Engineer: A lone tryptophan sits near the C-terminus of the target, RNA polymerase sigma factor SigS from Eubacteriales, in a mostly helical site that mixes hydrophobic and basic side chains.

The target sequence is: MPINNNEYSDEYYVDLVRKGDETACEYLLDKYKPTVRVVTRSFYLVGAEGDDIVQEGMIGLYKAICSYSSDKNVPFAAYAKLCIRSQIITAIKNASRMKHKPLNEYVSIEDQGLLSMEVGGPEEQFITEESYEILSNRINDILSKFEISVLQLYLGGKTYREISELLDKDIKAIDNALQRIKSKLRKWKE

The starting minibinder, 66 residues long, is: QSNSFGTKEGLSILFDILFAENFMEYLEENGGDDDDSDEEIFQKVLERMRERLSPEEFAALMQYYQ

What kind of evidence describes this pair?

Analyst: All structures and effects here come from computational assessment of the interface, with no experimental measurement.

Engineer: The first trial on the binder is p.Arg52Leu/p.Tyr65Ile/p.Gln66Ser. What happens?

Analyst: It is predicted to be neutral, so the start remains the current lead. In helix 2, position 52 trades a backbone hydrogen bond with target Glu190 for packing against Trp188 and Lys189. In helix 3, position 65 shifts from target Leu82 to Met117, while the terminal residue stays peripheral.

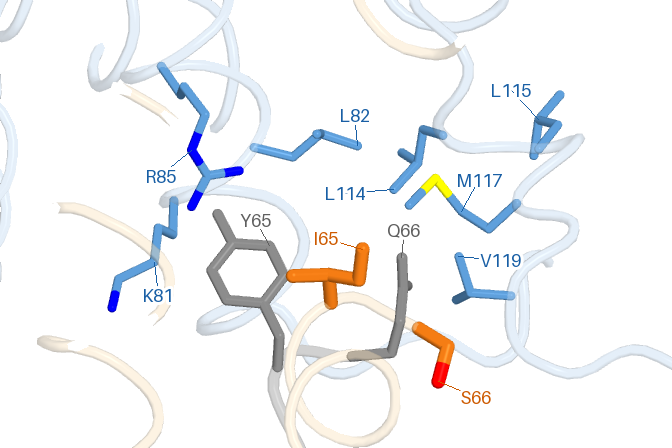
Changes p.Tyr65Ile/p.Gln66Ser near target Leu82 and Met117, with old side chains gray, new ones orange and target residues blue. Each close-up shows one of several predicted models, with close polar atoms joined by dashes; only those that persist from model to model count as bonds in the text.

Engineer: What about p.Ser12Gln, in helix 1?

Analyst: Predicted affinity is essentially unchanged, and serine stays. It hydrogen-bonds to target Lys81, which the longer glutamine only grazes, so that bond appears to contribute little.

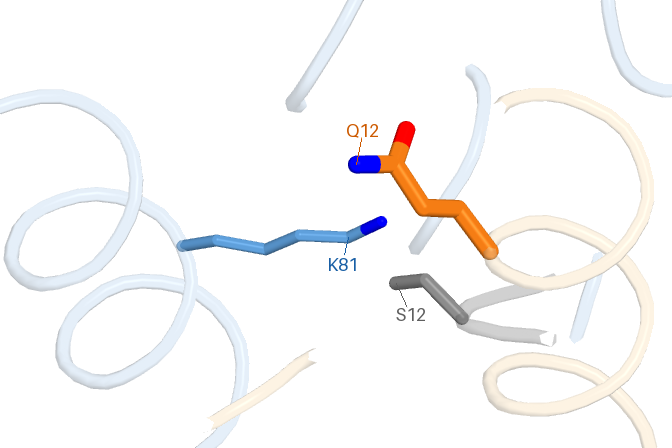
The change p.Ser12Gln beside target Lys81.

Engineer: How does p.Phe5Val/p.Met24Ile/p.Glu57Tyr fare?

Analyst: It is predicted to be strongly deleterious. In the current lead, loop residue Phe5 rests against target Ile139, Ile148 and Leu151, Met24 against target Ala48, and Glu57 against target Ile134 and Leu135. The variant cannot be placed reliably, so its contacts are unknown. Valine may be too small for the ring's hydrophobic patch, but any of the changes could be responsible.

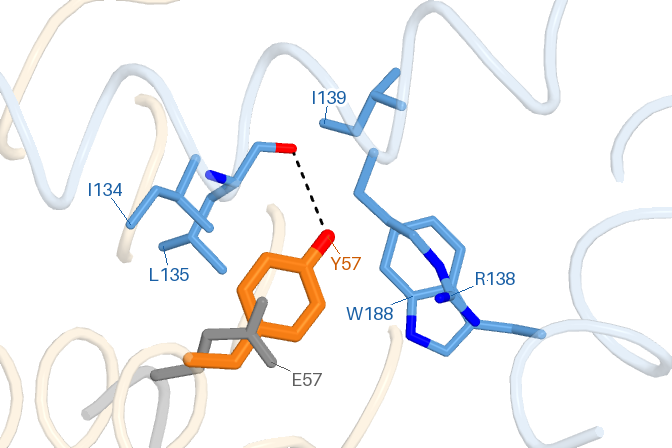
The change p.Glu57Tyr near target Ile134, Leu135 and Arg138.

Engineer: And p.Asp36Leu/p.Arg52Met/p.Ala60Val?

Analyst: The modelled interface improves, and this becomes the current lead. Met52 lies against target Trp188, replacing arginine's backbone bond to Glu190. Val60 in helix 3 keeps alanine's contact with target Ser131 and adds Leu135, while loop position 36 retains its backbone bond to target Lys93. Elsewhere, binder Asn3 gains hydrogen bonds to target Ser136 and Asn140, as does binder Glu57 to Trp188. Added hydrophobic packing plausibly helps, though no single change can be credited.

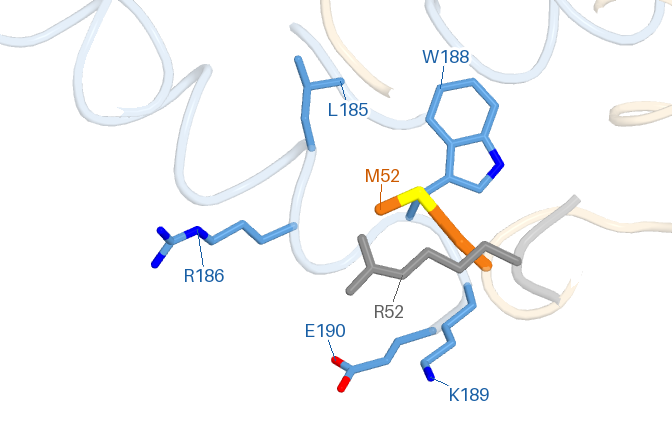
The change p.Arg52Met near target Trp188, Lys189 and Glu190.

Engineer: What does p.Ile17Lys/p.Asp34Glu/p.Glu57Met do?

Analyst: Predicted affinity is far lower, and no trustworthy bound arrangement emerges. In the current lead, Ile17 in helix 1 meets target Leu151 and Leu155, Glu57 pairs with target Arg138 and bonds to Trp188, and Asp34 just brushes target Arg97. Putting a charge among leucines is a likely cost, as is removing the salt bridge, but the trial cannot separate them.

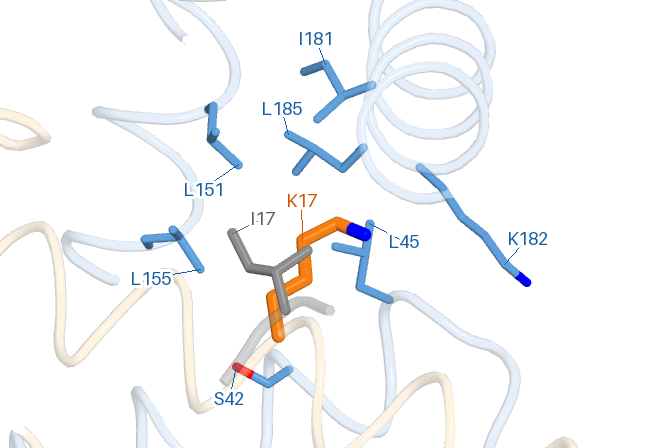
The change p.Ile17Lys among target Leu45, Leu151, Leu155 and Leu185.

Engineer: What comes of p.Gly6Tyr/p.Ile17Leu/p.Val60Met?

Analyst: This variant is predicted to bind more weakly. Tyr6 gains a hydrogen bond to target Asn140, Leu17 adds target Ser42 and Leu185, and Met60 exchanges target Leu135 for Ile127. However, binder Glu21 leaves target Val46, binder Glu57 loses its bond to Trp188, and binder Arg48 approaches the similarly charged target Lys189. These wider shifts may outweigh the local gains.

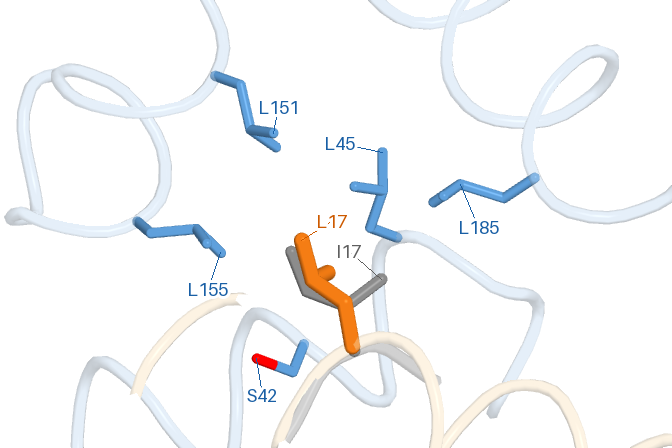
The change p.Ile17Leu near target Ser42, Leu151, Leu155 and Leu185.

Engineer: And p.Ile17Phe alone?

Analyst: The modelled interface deteriorates. The ring contacts target Leu45, Val46 and Leu185 instead of Leu151 and Leu155, and neighboring binder Leu18 comes away from target Trp188. Hydrophobic character alone seems insufficient here, with shape mattering too.

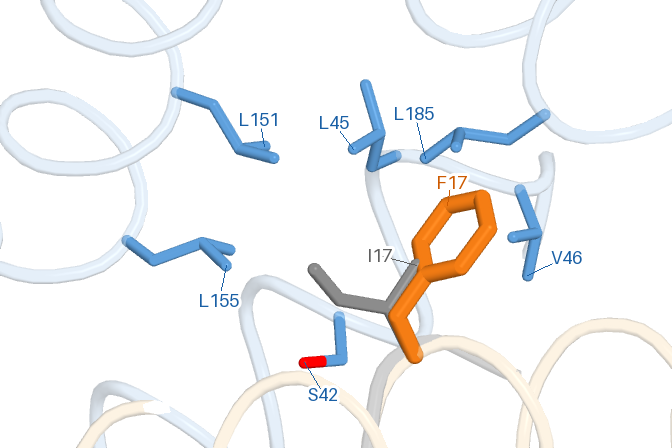
The change p.Ile17Phe near target Leu45, Val46 and Leu185.

Engineer: How about p.Ser4Trp, in the N-terminal loop?

Analyst: Predicted affinity is higher, and the change joins the current lead. Serine hydrogen-bonds to target Gln152, whereas tryptophan lies against both Gln152 and Leu151. Covering that surface with a broad ring apparently outweighs losses elsewhere, including binder Glu25's salt bridge to target Arg186 and binder Glu57's contacts with Trp188.

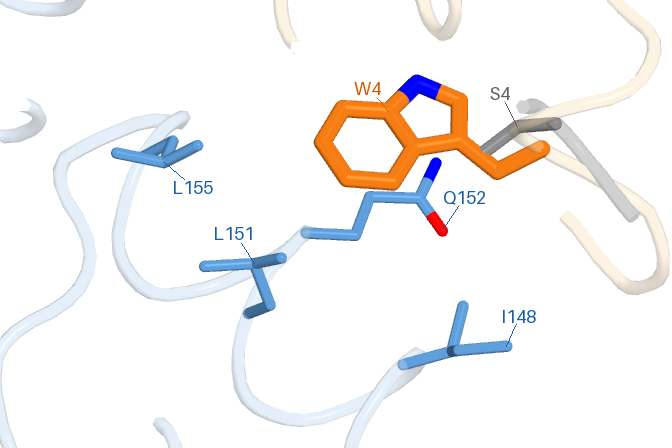
The change p.Ser4Trp beside target Leu151 and Gln152.

Engineer: What is the result of p.Gly6Asn/p.Gly32Lys/p.Val60Leu?

Analyst: The combination is predicted to be deleterious. Asn6 bonds to target Ser136 and Leu60 adds target Ile127, but Lys32 lacks glycine's backbone bond to target Arg97. In the same loop, binder Asp34 and Leu36 lose their links to target Lys93, although binder Asp38 picks one up. Glycine may permit a loop shape that lysine disfavors, but that change is not isolated.

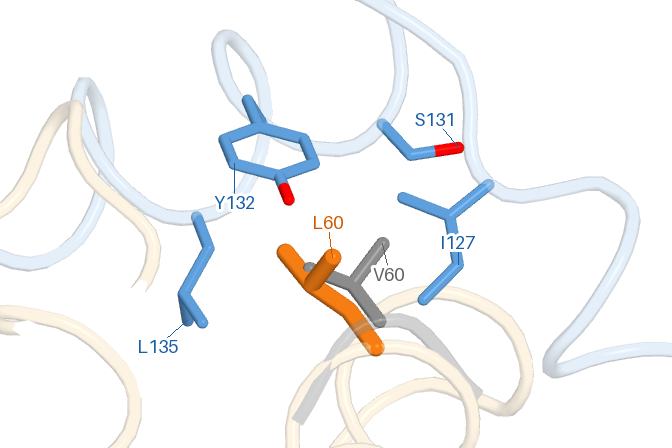
The change p.Val60Leu near target Ile127, Ser131, Tyr132 and Leu135.

Engineer: Where does p.Asp34Glu/p.Glu39Asp/p.Tyr65His land?

Analyst: Predicted affinity is about level, so the current lead stands. Position 34 gives up its salt bridge with target Lys93, Asp39 settles against target Leu114, and position 65 moves from target Leu82 and Arg85 to Met117. These effects may be small or may cancel.

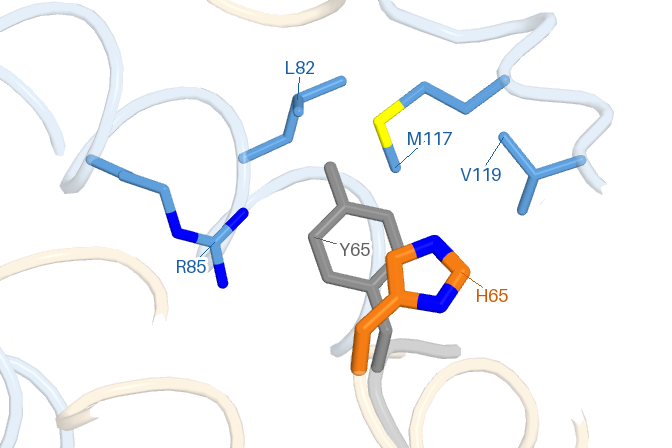
The change p.Tyr65His near target Leu82, Arg85 and Met117.

Engineer: What about p.Asp38Pro, near the start of helix 2?

Analyst: It is predicted to be beneficial and is carried forward. Aspartate hydrogen-bonds to target Ser86 and Thr90, while proline only skims that surface, so the local contacts do not explain the gain. Proline often suits a helix's first turn and may steady this region. Elsewhere, binder Asp34 gains a backbone bond to target Lys93, and binder Phe5 reaches target Leu143.

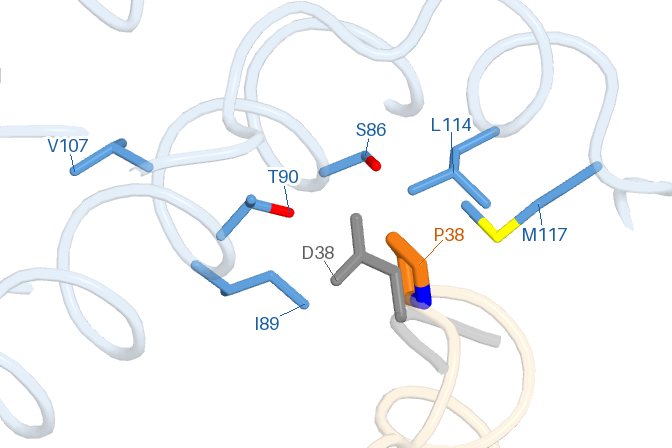
The change p.Asp38Pro near target Ser86, Ile89 and Thr90.

Engineer: How does p.Phe23Leu, in helix 1, compare?

Analyst: It is predicted to bind much more weakly. Phenylalanine spans target Phe43, Ile89 and Ile92, and leucine falls short of Ile92. Binder Ile17 and Leu18 also lose target Leu155 and Trp188, respectively, suggesting that the full ring helps seat the whole helix.

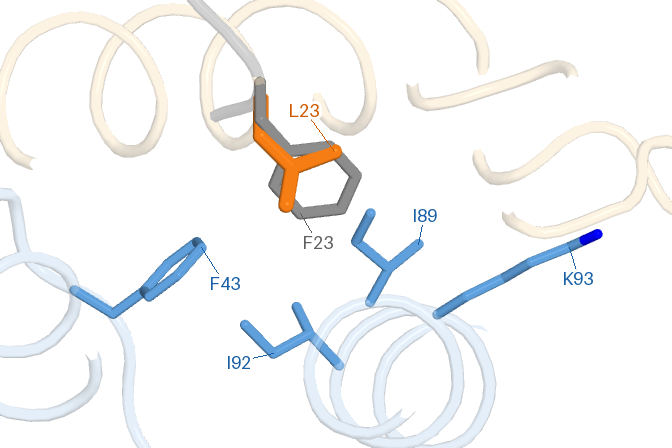
The change p.Phe23Leu among target Phe43, Ile89 and Ile92.

Engineer: And p.Phe19Gly, a turn earlier?

Analyst: The modelled interface deteriorates sharply. Phenylalanine lies against target Arg85, whereas glycine makes no lasting contact, and binder Phe15 loses Arg85 as well. Aromatic rings suit arginine's flat, charged group, and glycine can loosen a helix, so both packing and stability may suffer.

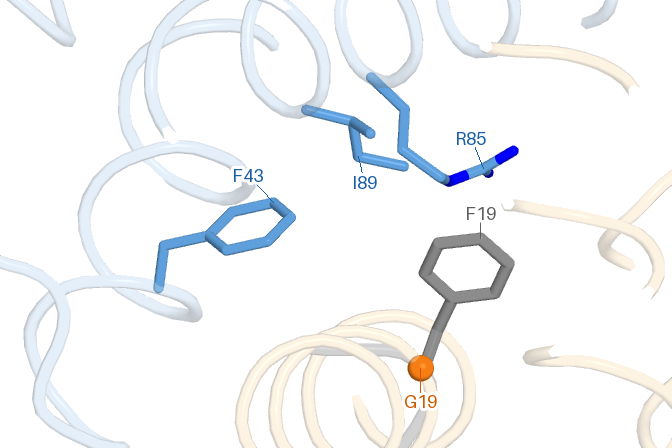
The change p.Phe19Gly near target Phe43, Arg85 and Ile89.

Engineer: What follows from p.Tyr65Lys?

Analyst: The predicted effect is neutral, and tyrosine is kept. Packing against target Leu82 gives way to a backbone hydrogen bond with Arg85. Together with the earlier combinations containing isoleucine and histidine, this suggests a tolerant position.

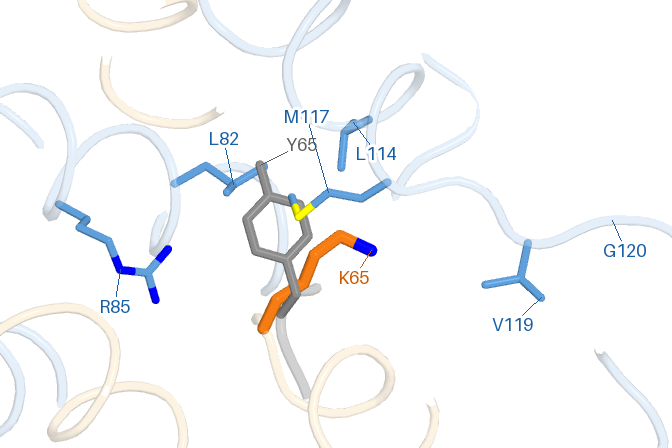
The change p.Tyr65Lys near target Leu82 and Arg85.

Engineer: How does p.Glu21Trp, in helix 1, turn out?

Analyst: Predicted affinity holds about steady, so the current lead is retained. Both side chains touch target Val46 and Arg186. Tryptophan forfeits the salt bridge to Arg186 but adds packing against target Lys182, which may compensate.

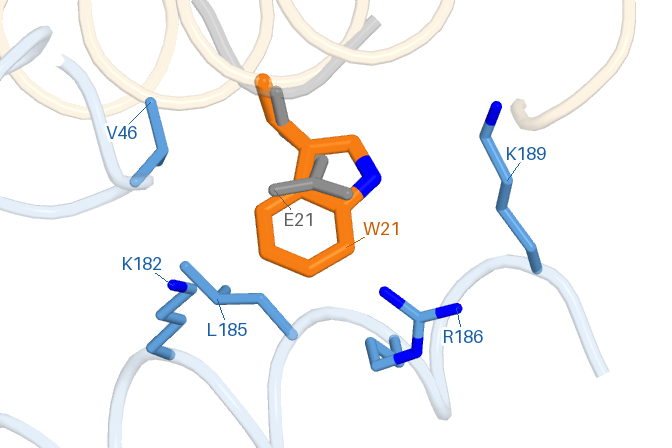
The change p.Glu21Trp near target Val46, Lys182 and Arg186.

Engineer: What about p.Asn3His/p.Leu18Val/p.Glu25Asp?

Analyst: Predicted affinity is lower. His3 lacks asparagine's hydrogen bonds to target Ser136 and Asn140, and the shorter Val18 no longer reaches target Trp188. Asp25 keeps the salt bridge to target Lys189 and adds Arg186, while binder Phe42 loses target Arg85, Ser86 and Ile89. The added charge pairing seems unable to offset the losses, though each change's share is unknown.

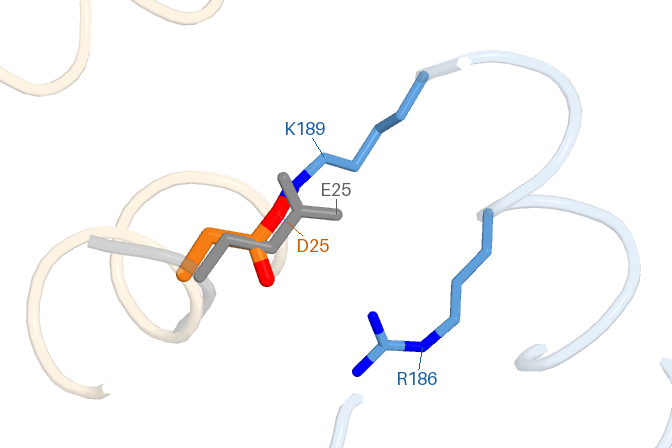
The change p.Glu25Asp beside target Arg186 and Lys189.

Engineer: And p.Glu28His, late in helix 1?

Analyst: The modelled interface is about as good as before, and the change is not adopted. Glutamate forms a salt bridge with target Arg186, while histidine finds no stable partner. That bridge looks dispensable, perhaps because binder Glu21 also pairs with this arginine.

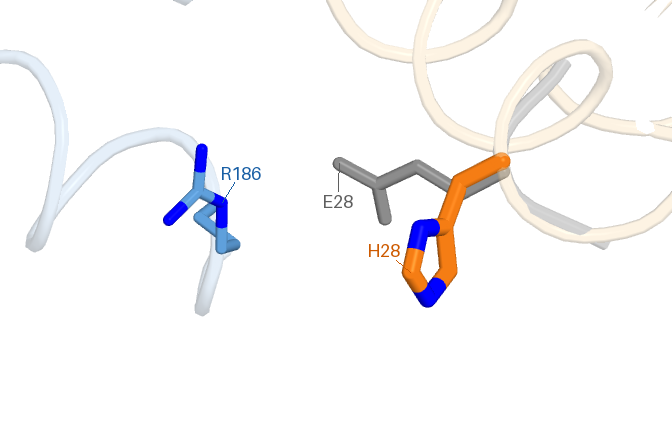
The change p.Glu28His beside target Arg186.

Engineer: What does p.Ile17Trp do?

Analyst: It is predicted to be highly deleterious. Isoleucine nestles among target Leu45, Leu151, Leu155 and Leu185. Tryptophan reaches target Leu143 and Ile181 but loses Leu155, while binder Phe5 loses Leu143 and binder Asn3 its bond to target Asn140. As with phenylalanine, a bulky ring here probably disturbs the surrounding fit.

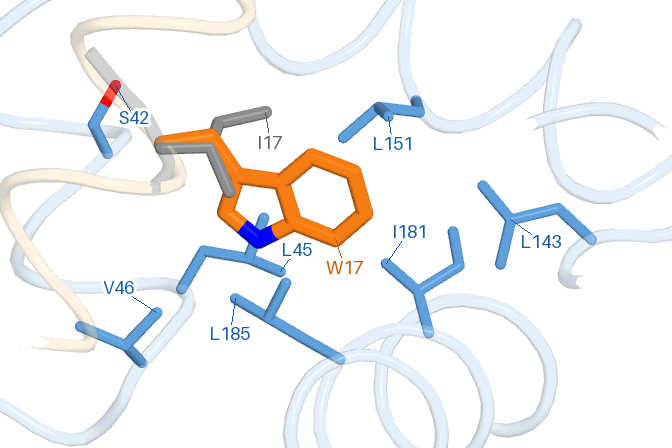
The change p.Ile17Trp among target Leu45, Leu143, Leu151, Ile181 and Leu185.

Engineer: Which design is best overall?

Analyst: The one carrying p.Ser4Trp/p.Asp36Leu/p.Asp38Pro/p.Arg52Met/p.Ala60Val. It is predicted to bind far more tightly than the start, with a confidently modelled interface.

Its sequence is: QSNWFGTKEGLSILFDILFAENFMEYLEENGGDDDLSPEEIFQKVLERMREMLSPEEFAVLMQYYQ

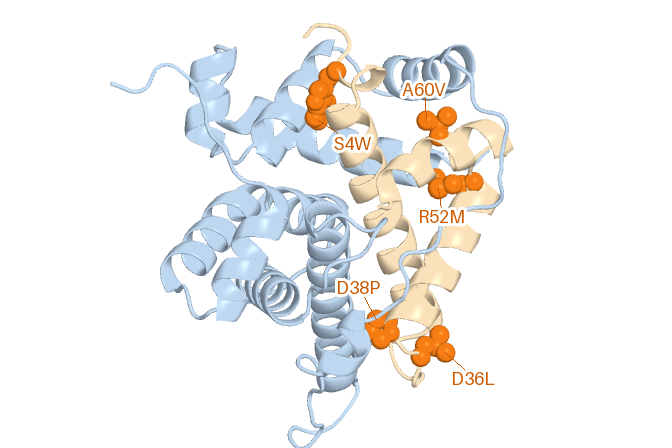
The whole final complex, with the target pale blue, the binder pale orange and side chains that differ from the start as orange spheres.

Engineer: So what does this target want from a binder?

Analyst: The predictions favor a closely fitted hydrophobic face on helix 1. That means aromatic rings at binder position 19, against target Arg85, and position 23, across target Phe43, Ile89 and Ile92, with isoleucine at 17 in the target's leucine cluster. They also favor tryptophan at binder position 4 and proline at 38.

Evidence from combined changes is less specific, but it supports binder Phe5 on the hydrophobic patch around target Ile139, binder Leu18 and Met52 against target Trp188, and a compact valine at 60. It is also consistent with keeping the hydrogen bonds of binder Asn3 and the loop's backbone bonds to target Lys93 and Arg97.

Binder positions 12, 21, 28 and 65 tolerate the replacements tried. The predictions argue against shrinking the rings at 19 or 23, and against aromatic bulk, or probably a charge, at 17.